Editing a minibinder against a DUF2199 domain-containing protein

Target, a DUF2199 domain-containing protein from Actinomycetota (possibly a single domain of it): MHWVCASCGEEHEGLPLDFGFDEPAYWDGGRADEDFLTSDLCVWTDDDGARSYFVRGILSLPVPELDERFVYGVWGSLSAESFEQLLAHWDDPKRVEDPPYFSWLSNSIPGYPETLSLRSNVVTNALELRPSIVLADDDDHPLAREQRTGITVARVQEIAGLLLHA

Starting design, a 78-residue minibinder: SEEIEQLLEVIRELERILESEDIAPPSHREIAEEAERTVEAFERAEAEGVPLSSTVKVLLALIRYLIRRYRLRVAAAQ

Folding the sequences together gives this model.
Amino acid sequence: MHWVCASCGEEHEGLPLDFGFDEPAYWDGGRADEDFLTSDLCVWTDDDGARSYFVRGILSLPVPELDERFVYGVWGSLSAESFEQLLAHWDDPKRVEDPPYFSWLSNSIPGYPETLSLRSNVVTNALELRPSIVLADDDDHPLAREQRTGITVARVQEIAGLLLHA
Amino acid sequence: SEEIEQLLEVIRELERILESEDIAPPSHREIAEEAERTVEAFERAEAEGVPLSSTVKVLLALIRYLIRRYRLRVAAAQ
């Protein structure tokens, strides 16, 4: 698909349907010996010695015109208790029965009002799938609205232009 | 710590082979088998009374998960 980029005015080939963050916004290479970052999990210690826990998940926006989804790979924070339970079930096929885990969205997504600390749930999926990150149903933030209502192809093109042209 | 660095390196190797289009080369099986031996060595040390930090336990659980994913993908490719 060829499309004209709203950010640069040039024609681009191929419409990207995903964008991923490799780390939560707070990650700075680790501060404590026991901090770590993997593709799925992160533990980070702040200047006061407080530990934070993160999981990577999938925040999907429906694209009905294409019968597809635009997918953000993002990080969500978890309480110590939720992180421990998520890990206890990490390799258990029955984890799909877990209740949702409360989370704060831990990335700033370009092209939106601030997305850090949006209220969300981490919803576990089958073992081969990352969890879903679902923003609070009562939130009026544009990203939360888009997750509920879906977006147009034109909006996907607008997002793609913003992400390609930092 | 040396243990955390060792386990993270194992995780990076497993993540790399899981991202590969060809999941079944013999070298990938050897990586998964070595990862399993590493986990078993830590678990044996714990059973014999060596304390493991909470981070080490998290990383071991992640390694077991990644080994399971590898095995499932190999089985699905056959």

The site is built largely from target loops. An acidic stretch carries D33, E34, F36, T38, S39 and D40, while other loops supply W90, D91 and L127. Nearby, F83, E84 and L87 sit on a helix, and L41, V43, R51 and Y53 lie in strands. The binder lays helix 1 along the acidic stretch, and helix 3 runs from E34 across to W90 and D91. All structures here are computed, and every verdict on binding comes from evaluating those models, not from an experiment. Each design is compared with the reference, meaning the best design up to that point.

1. Y65E replaces a helix 3 tyrosine that rests against target W90 and D91 and hydrogen-bonds to the backbone of target L127. Predicted binding is much weaker, and the edit is dropped. The variant has no reliable modelled placement, so its contacts can't be read. Losing the aromatic surface while bringing a negative charge toward D91 is a plausible cause.

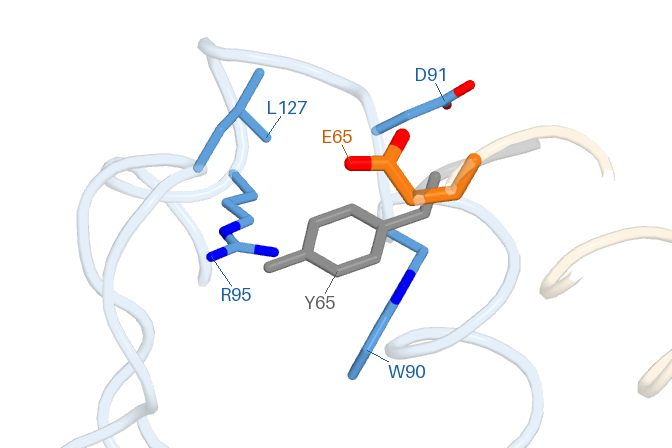
Y65E beside target W90, D91, R95 and L127, with the old side chain in gray, the new one in orange and target residues in blue. These views use one predicted model apiece and draw its polar contacts as dashes; the text counts only contacts that most of the models share.

2. S1I changes the binder's first residue, which only grazes target D33. This is predicted to impair binding severely, so serine stays. Again the model can't place the binder with confidence. Such a marginal contact doesn't explain so large an effect.

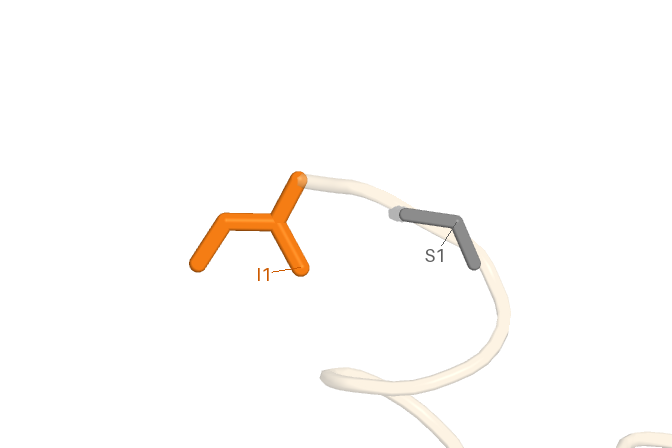
S1I, with the variant laid onto the earlier design's pose and no target residue near enough to draw.

3. V58T puts a hydroxyl in place of a methyl on helix 3, where the valine touches target F36 and L87. The edit is predicted to be harmless, but with no gain it isn't kept. Threonine holds on to L87 and loses F36. The similar shape probably makes the swap tolerable, and the valine's contact with F36 seems to count for little.

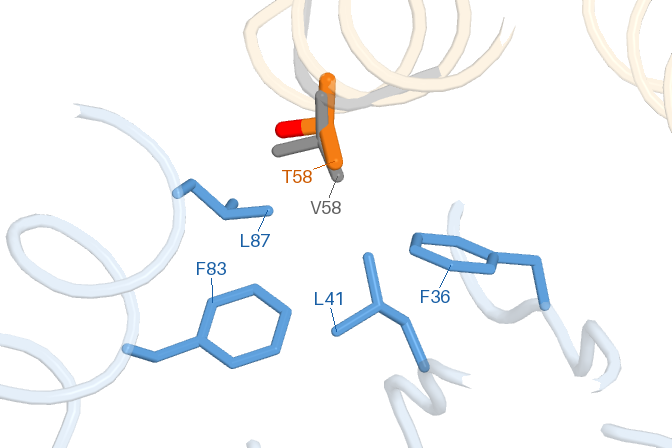
V58T with target F36, L41, F83 and L87.

4. T55K alters a helix 3 threonine that lies against target E34 and F36 and hydrogen-bonds to R51 and to both the side chain and backbone of E34. Predicted binding is weaker, and the reference stands. Lysine bonds to the backbone of target D33, E34 and D35, but the bonds to R51 and the E34 side chain go. Binder I4 and S53 also lose hold of E34. A positive charge looks attractive beside an acidic loop, yet the long side chain seems to upset a close fit.

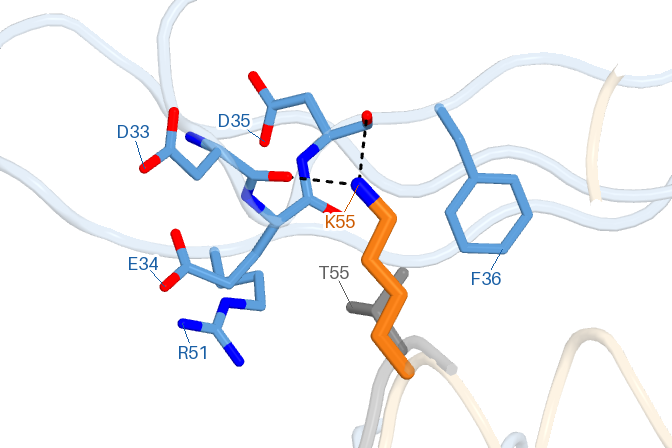
T55K among target D33, E34, D35, F36 and R51.

5. S54E changes the neighbouring residue on helix 3, a serine that just brushes target R51. It is predicted to improve binding, and this design becomes the reference. The glutamate makes no consistent contact with the target, so contacts don't account for the gain. An indirect effect is possible, since glutamate generally suits the first turn of a helix.

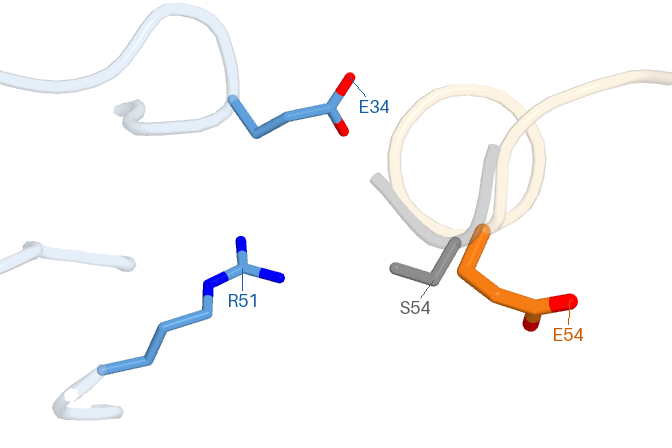
S54E near target E34 and R51.

6. V58W greatly enlarges a side chain that, in the current reference, touches only target L87. Predicted binding is stronger, and the edit is carried forward alongside S54E. Tryptophan reaches target F36, Y53 and F83 as well as L87. It probably fills an aromatic, hydrophobic pocket that valine leaves mostly empty. That apparently outweighs binder L62 losing touch with target L41 and binder E54 ending up near the negative charge of target E84.

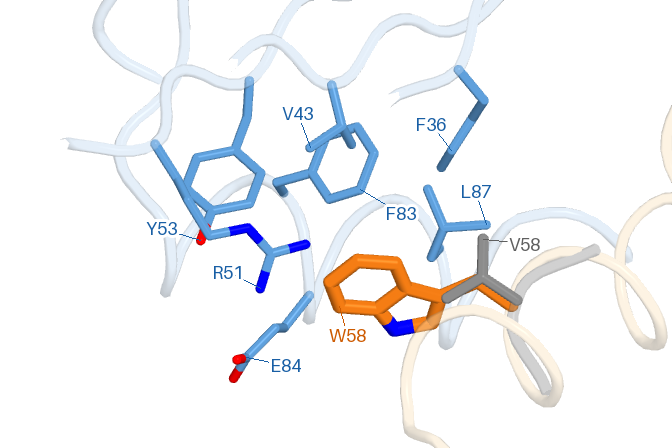
V58W with target F36, V43, R51, Y53, F83, E84 and L87.

7. E15D shortens a helix 1 glutamate that sits against target S39, close to D40, and hydrogen-bonds to the serine's side chain and backbone. The edit is predicted to be very harmful and is discarded. Aspartate keeps the side-chain bond and remains near D40, but loses the backbone bond and the close packing. New contacts from binder L62 to target L41 and binder R68 to target L127 don't compensate. With the charge unchanged, reach is the likely problem.

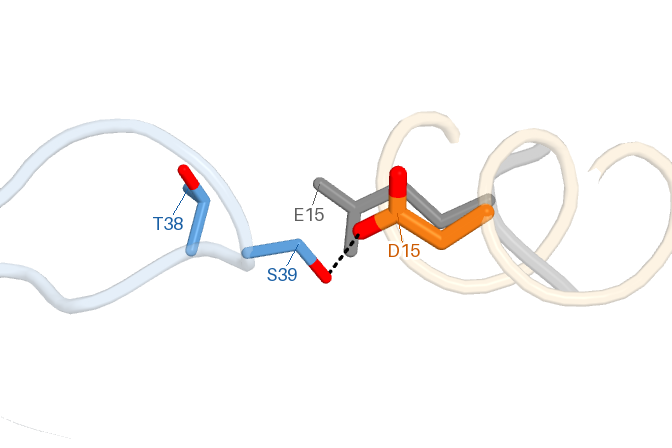
E15D next to target T38 and S39.

8. W58F tries a smaller aromatic where tryptophan spans target F36, Y53, F83 and L87. Predicted binding is far weaker, so tryptophan remains. Phenylalanine retains only F83 and L87, although binder T55 picks up a hydrogen bond to target R51. A single ring seems unable to bridge the pocket. Size may not be the whole story, since the smaller valine and threonine both give workable models in an earlier background.

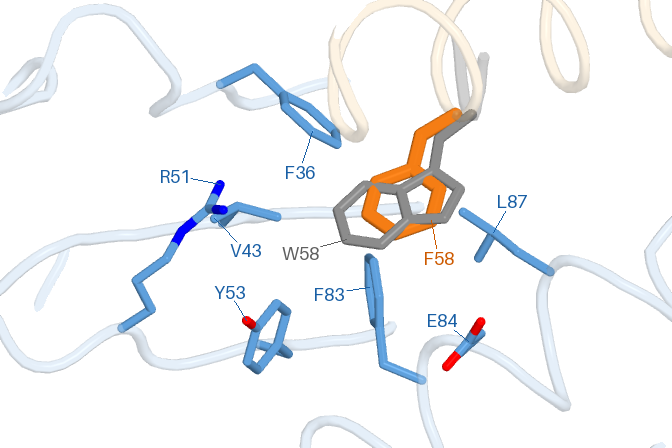
W58F with target F36, V43, R51, Y53, F83, E84 and L87.

9. L62R puts a positive charge on helix 3, where leucine nestles against target T38 and W90. The change is predicted to impair binding badly and is not kept. No trustworthy pose emerges. Although target D40 is nearby, the long arginine may be too hard to accommodate between T38 and W90.

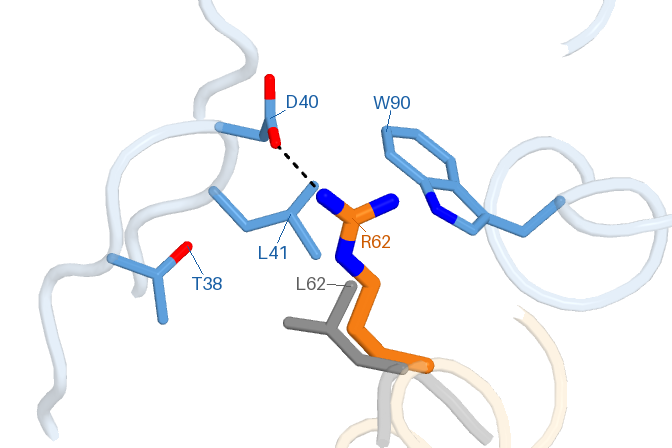
L62R with target T38, D40, L41 and W90.

10. E15Q keeps the length of the glutamate that bonds to target S39 but removes its charge. Predicted binding is much weaker, and the reference is unchanged. The binder shifts, leaving glutamine off S39 and only skimming target F36. Binder S1, I4 and L8 lose their contacts with target D33, E34 and F36 respectively, while new ones form, including binder L8 with D33 and binder W58 with target V43. The carboxylate, a stronger hydrogen-bond acceptor than an amide, may be what holds helix 1 in register.

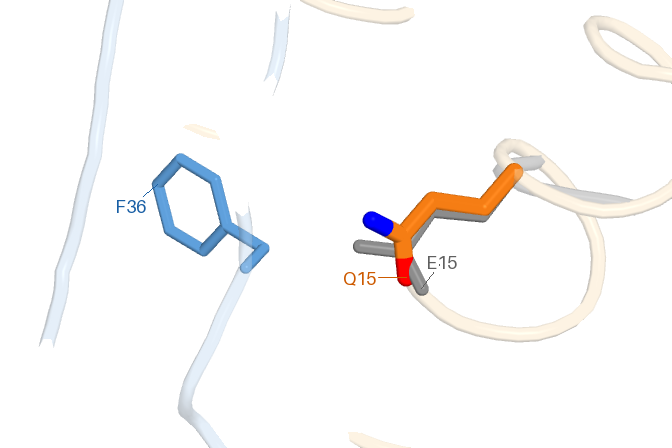
E15Q and target F36, with the old binder laid onto the new pose.

11. L62E gives a negative charge to the position where leucine meets target T38 and W90. This is predicted to be helpful, and the new reference carries S54E/V58W/L62E. Glutamate hydrogen-bonds to both T38 and W90 and lies against T38, D40 and L41. Elsewhere, binder R64 forms a salt bridge with target D91, W58 reaches target V43, and E15 is no longer close to D40. The threonine hydroxyl and tryptophan NH can both donate to a carboxylate, which neither leucine nor arginine can exploit in this way. Those bonds probably repay the cost of putting E62 near D40.

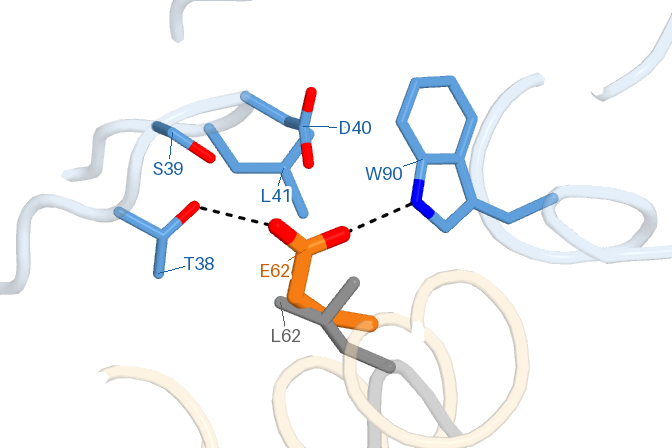
L62E with target T38, S39, D40, L41 and W90.

12. L8Q makes a polar residue of the helix 1 leucine that leans on target F36. Predicted binding is essentially unchanged, and leucine is retained. Glutamine makes only glancing contact with target D35, F36 and L37. The leucine's contact looks dispensable, perhaps because binder T55, W58 and L59 also cover F36.

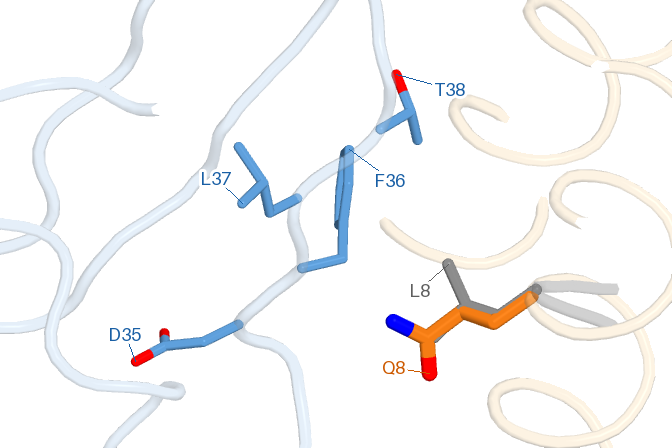
L8Q alongside target D35, F36, L37 and T38.

13. T55S removes a methyl from the threonine that now hydrogen-bonds to target E34 and touches E34 and F36. The edit is predicted to be harmless, without displacing the reference. Serine keeps those contacts and adds backbone-mediated bonds with E34, and binder S53 bonds to E34 again. Farther along, the salt bridge from binder R64 to target D91 goes, as does the closeness of binder R69 to the like-charged target R130. Given the lysine result, a small hydroxyl-bearing side chain seems to be what fits here.

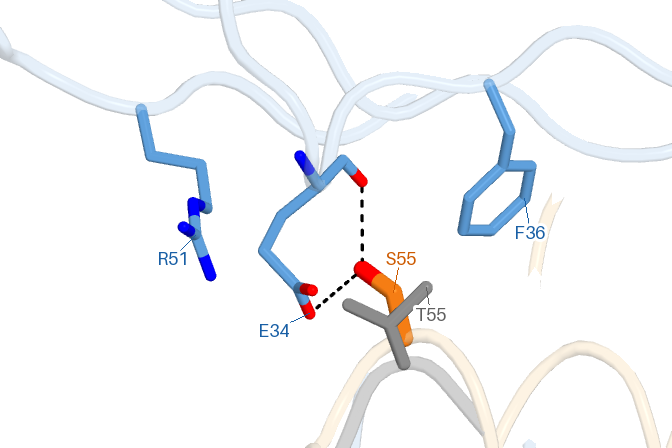
T55S with target E34, F36 and R51.

14. E54N neutralizes the binder glutamate that sits near target E84. It is predicted to make little difference to binding, so E54 stays. Asparagine only brushes E84. Relieving the apparent repulsion brings no benefit, and the earlier gain over serine doesn't seem to need a negative charge.

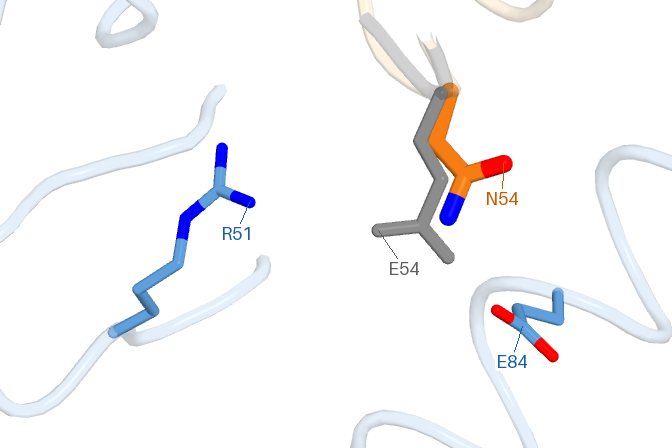
E54N near target R51 and E84.

15. E15K reverses the charge of the residue that hydrogen-bonds to the side chain and backbone of target S39. Predicted binding is weaker, and the edit is set aside. Lysine still touches S39 but makes neither bond, which fits its inability to accept hydrogen bonds. The penalty is milder than for aspartate or glutamine, though those are judged against a reference without L62E.

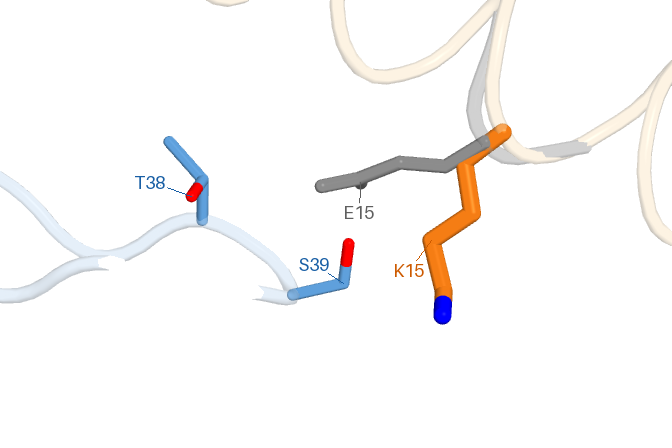
E15K next to target T38 and S39.

16. A61I enlarges a helix 3 alanine that has only faint contact with target L87 and W90. Predicted binding stays about level, and alanine is kept. Isoleucine settles against W90, but binder E62 no longer packs against target T38, and binder R64 loses its contact and salt bridge with target D91. The gain and the losses may simply cancel.

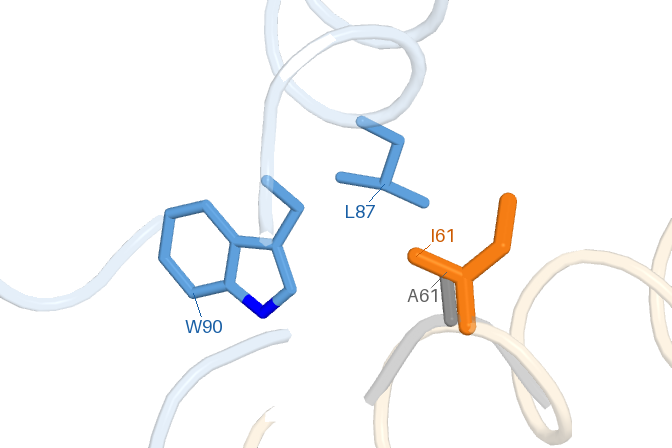
A61I with target L87 and W90.

The best design overall is S54E/V58W/L62E, from design 11. Its modelled interface is confident, and its predicted binding is much stronger than that of the starting design.

Final sequence: SEEIEQLLEVIRELERILESEDIAPPSHREIAEEAERTVEAFERAEAEGVPLSETVKWLLAEIRYLIRRYRLRVAAAQ

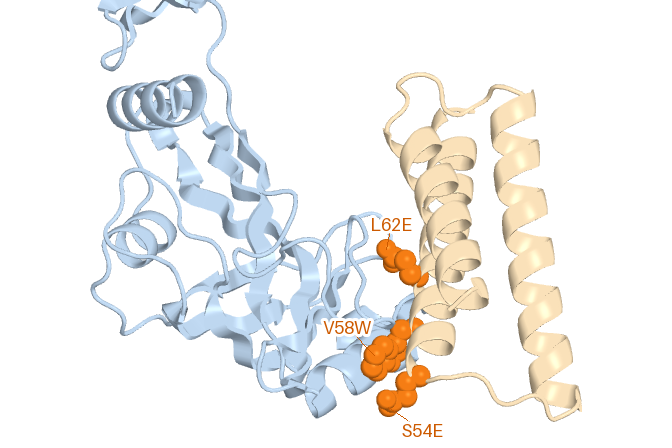
The final complex, with the target in pale blue, the binder in pale orange and side chains that differ from the start as orange spheres.

For this target, the predictions favor a tryptophan at binder position 58, spanning the pocket formed by target F36, V43, Y53, F83 and L87. They favor glutamate at 15, with the length and carboxylate to engage both the side chain and backbone of target S39, and glutamate at 62, bonding to target T38 and W90. Tyrosine is worth keeping at 65, against target W90, D91 and L127, as is a small hydroxyl residue at 55 beside target E34. Position 54 does about equally well with glutamate or asparagine, for reasons the contacts leave open, and positions 8 and 61 tolerate the edits tried.

The models argue against phenylalanine at 58, aspartate, glutamine or lysine at 15, glutamate at 65 and, without a clear explanation, isoleucine at 1. They also argue against adding positive charge just because the site is acidic: lysine at 15 or 55 and arginine at 62 all weaken predicted binding. Side-chain fit and specific hydrogen bonds appear to be better guides here than overall charge.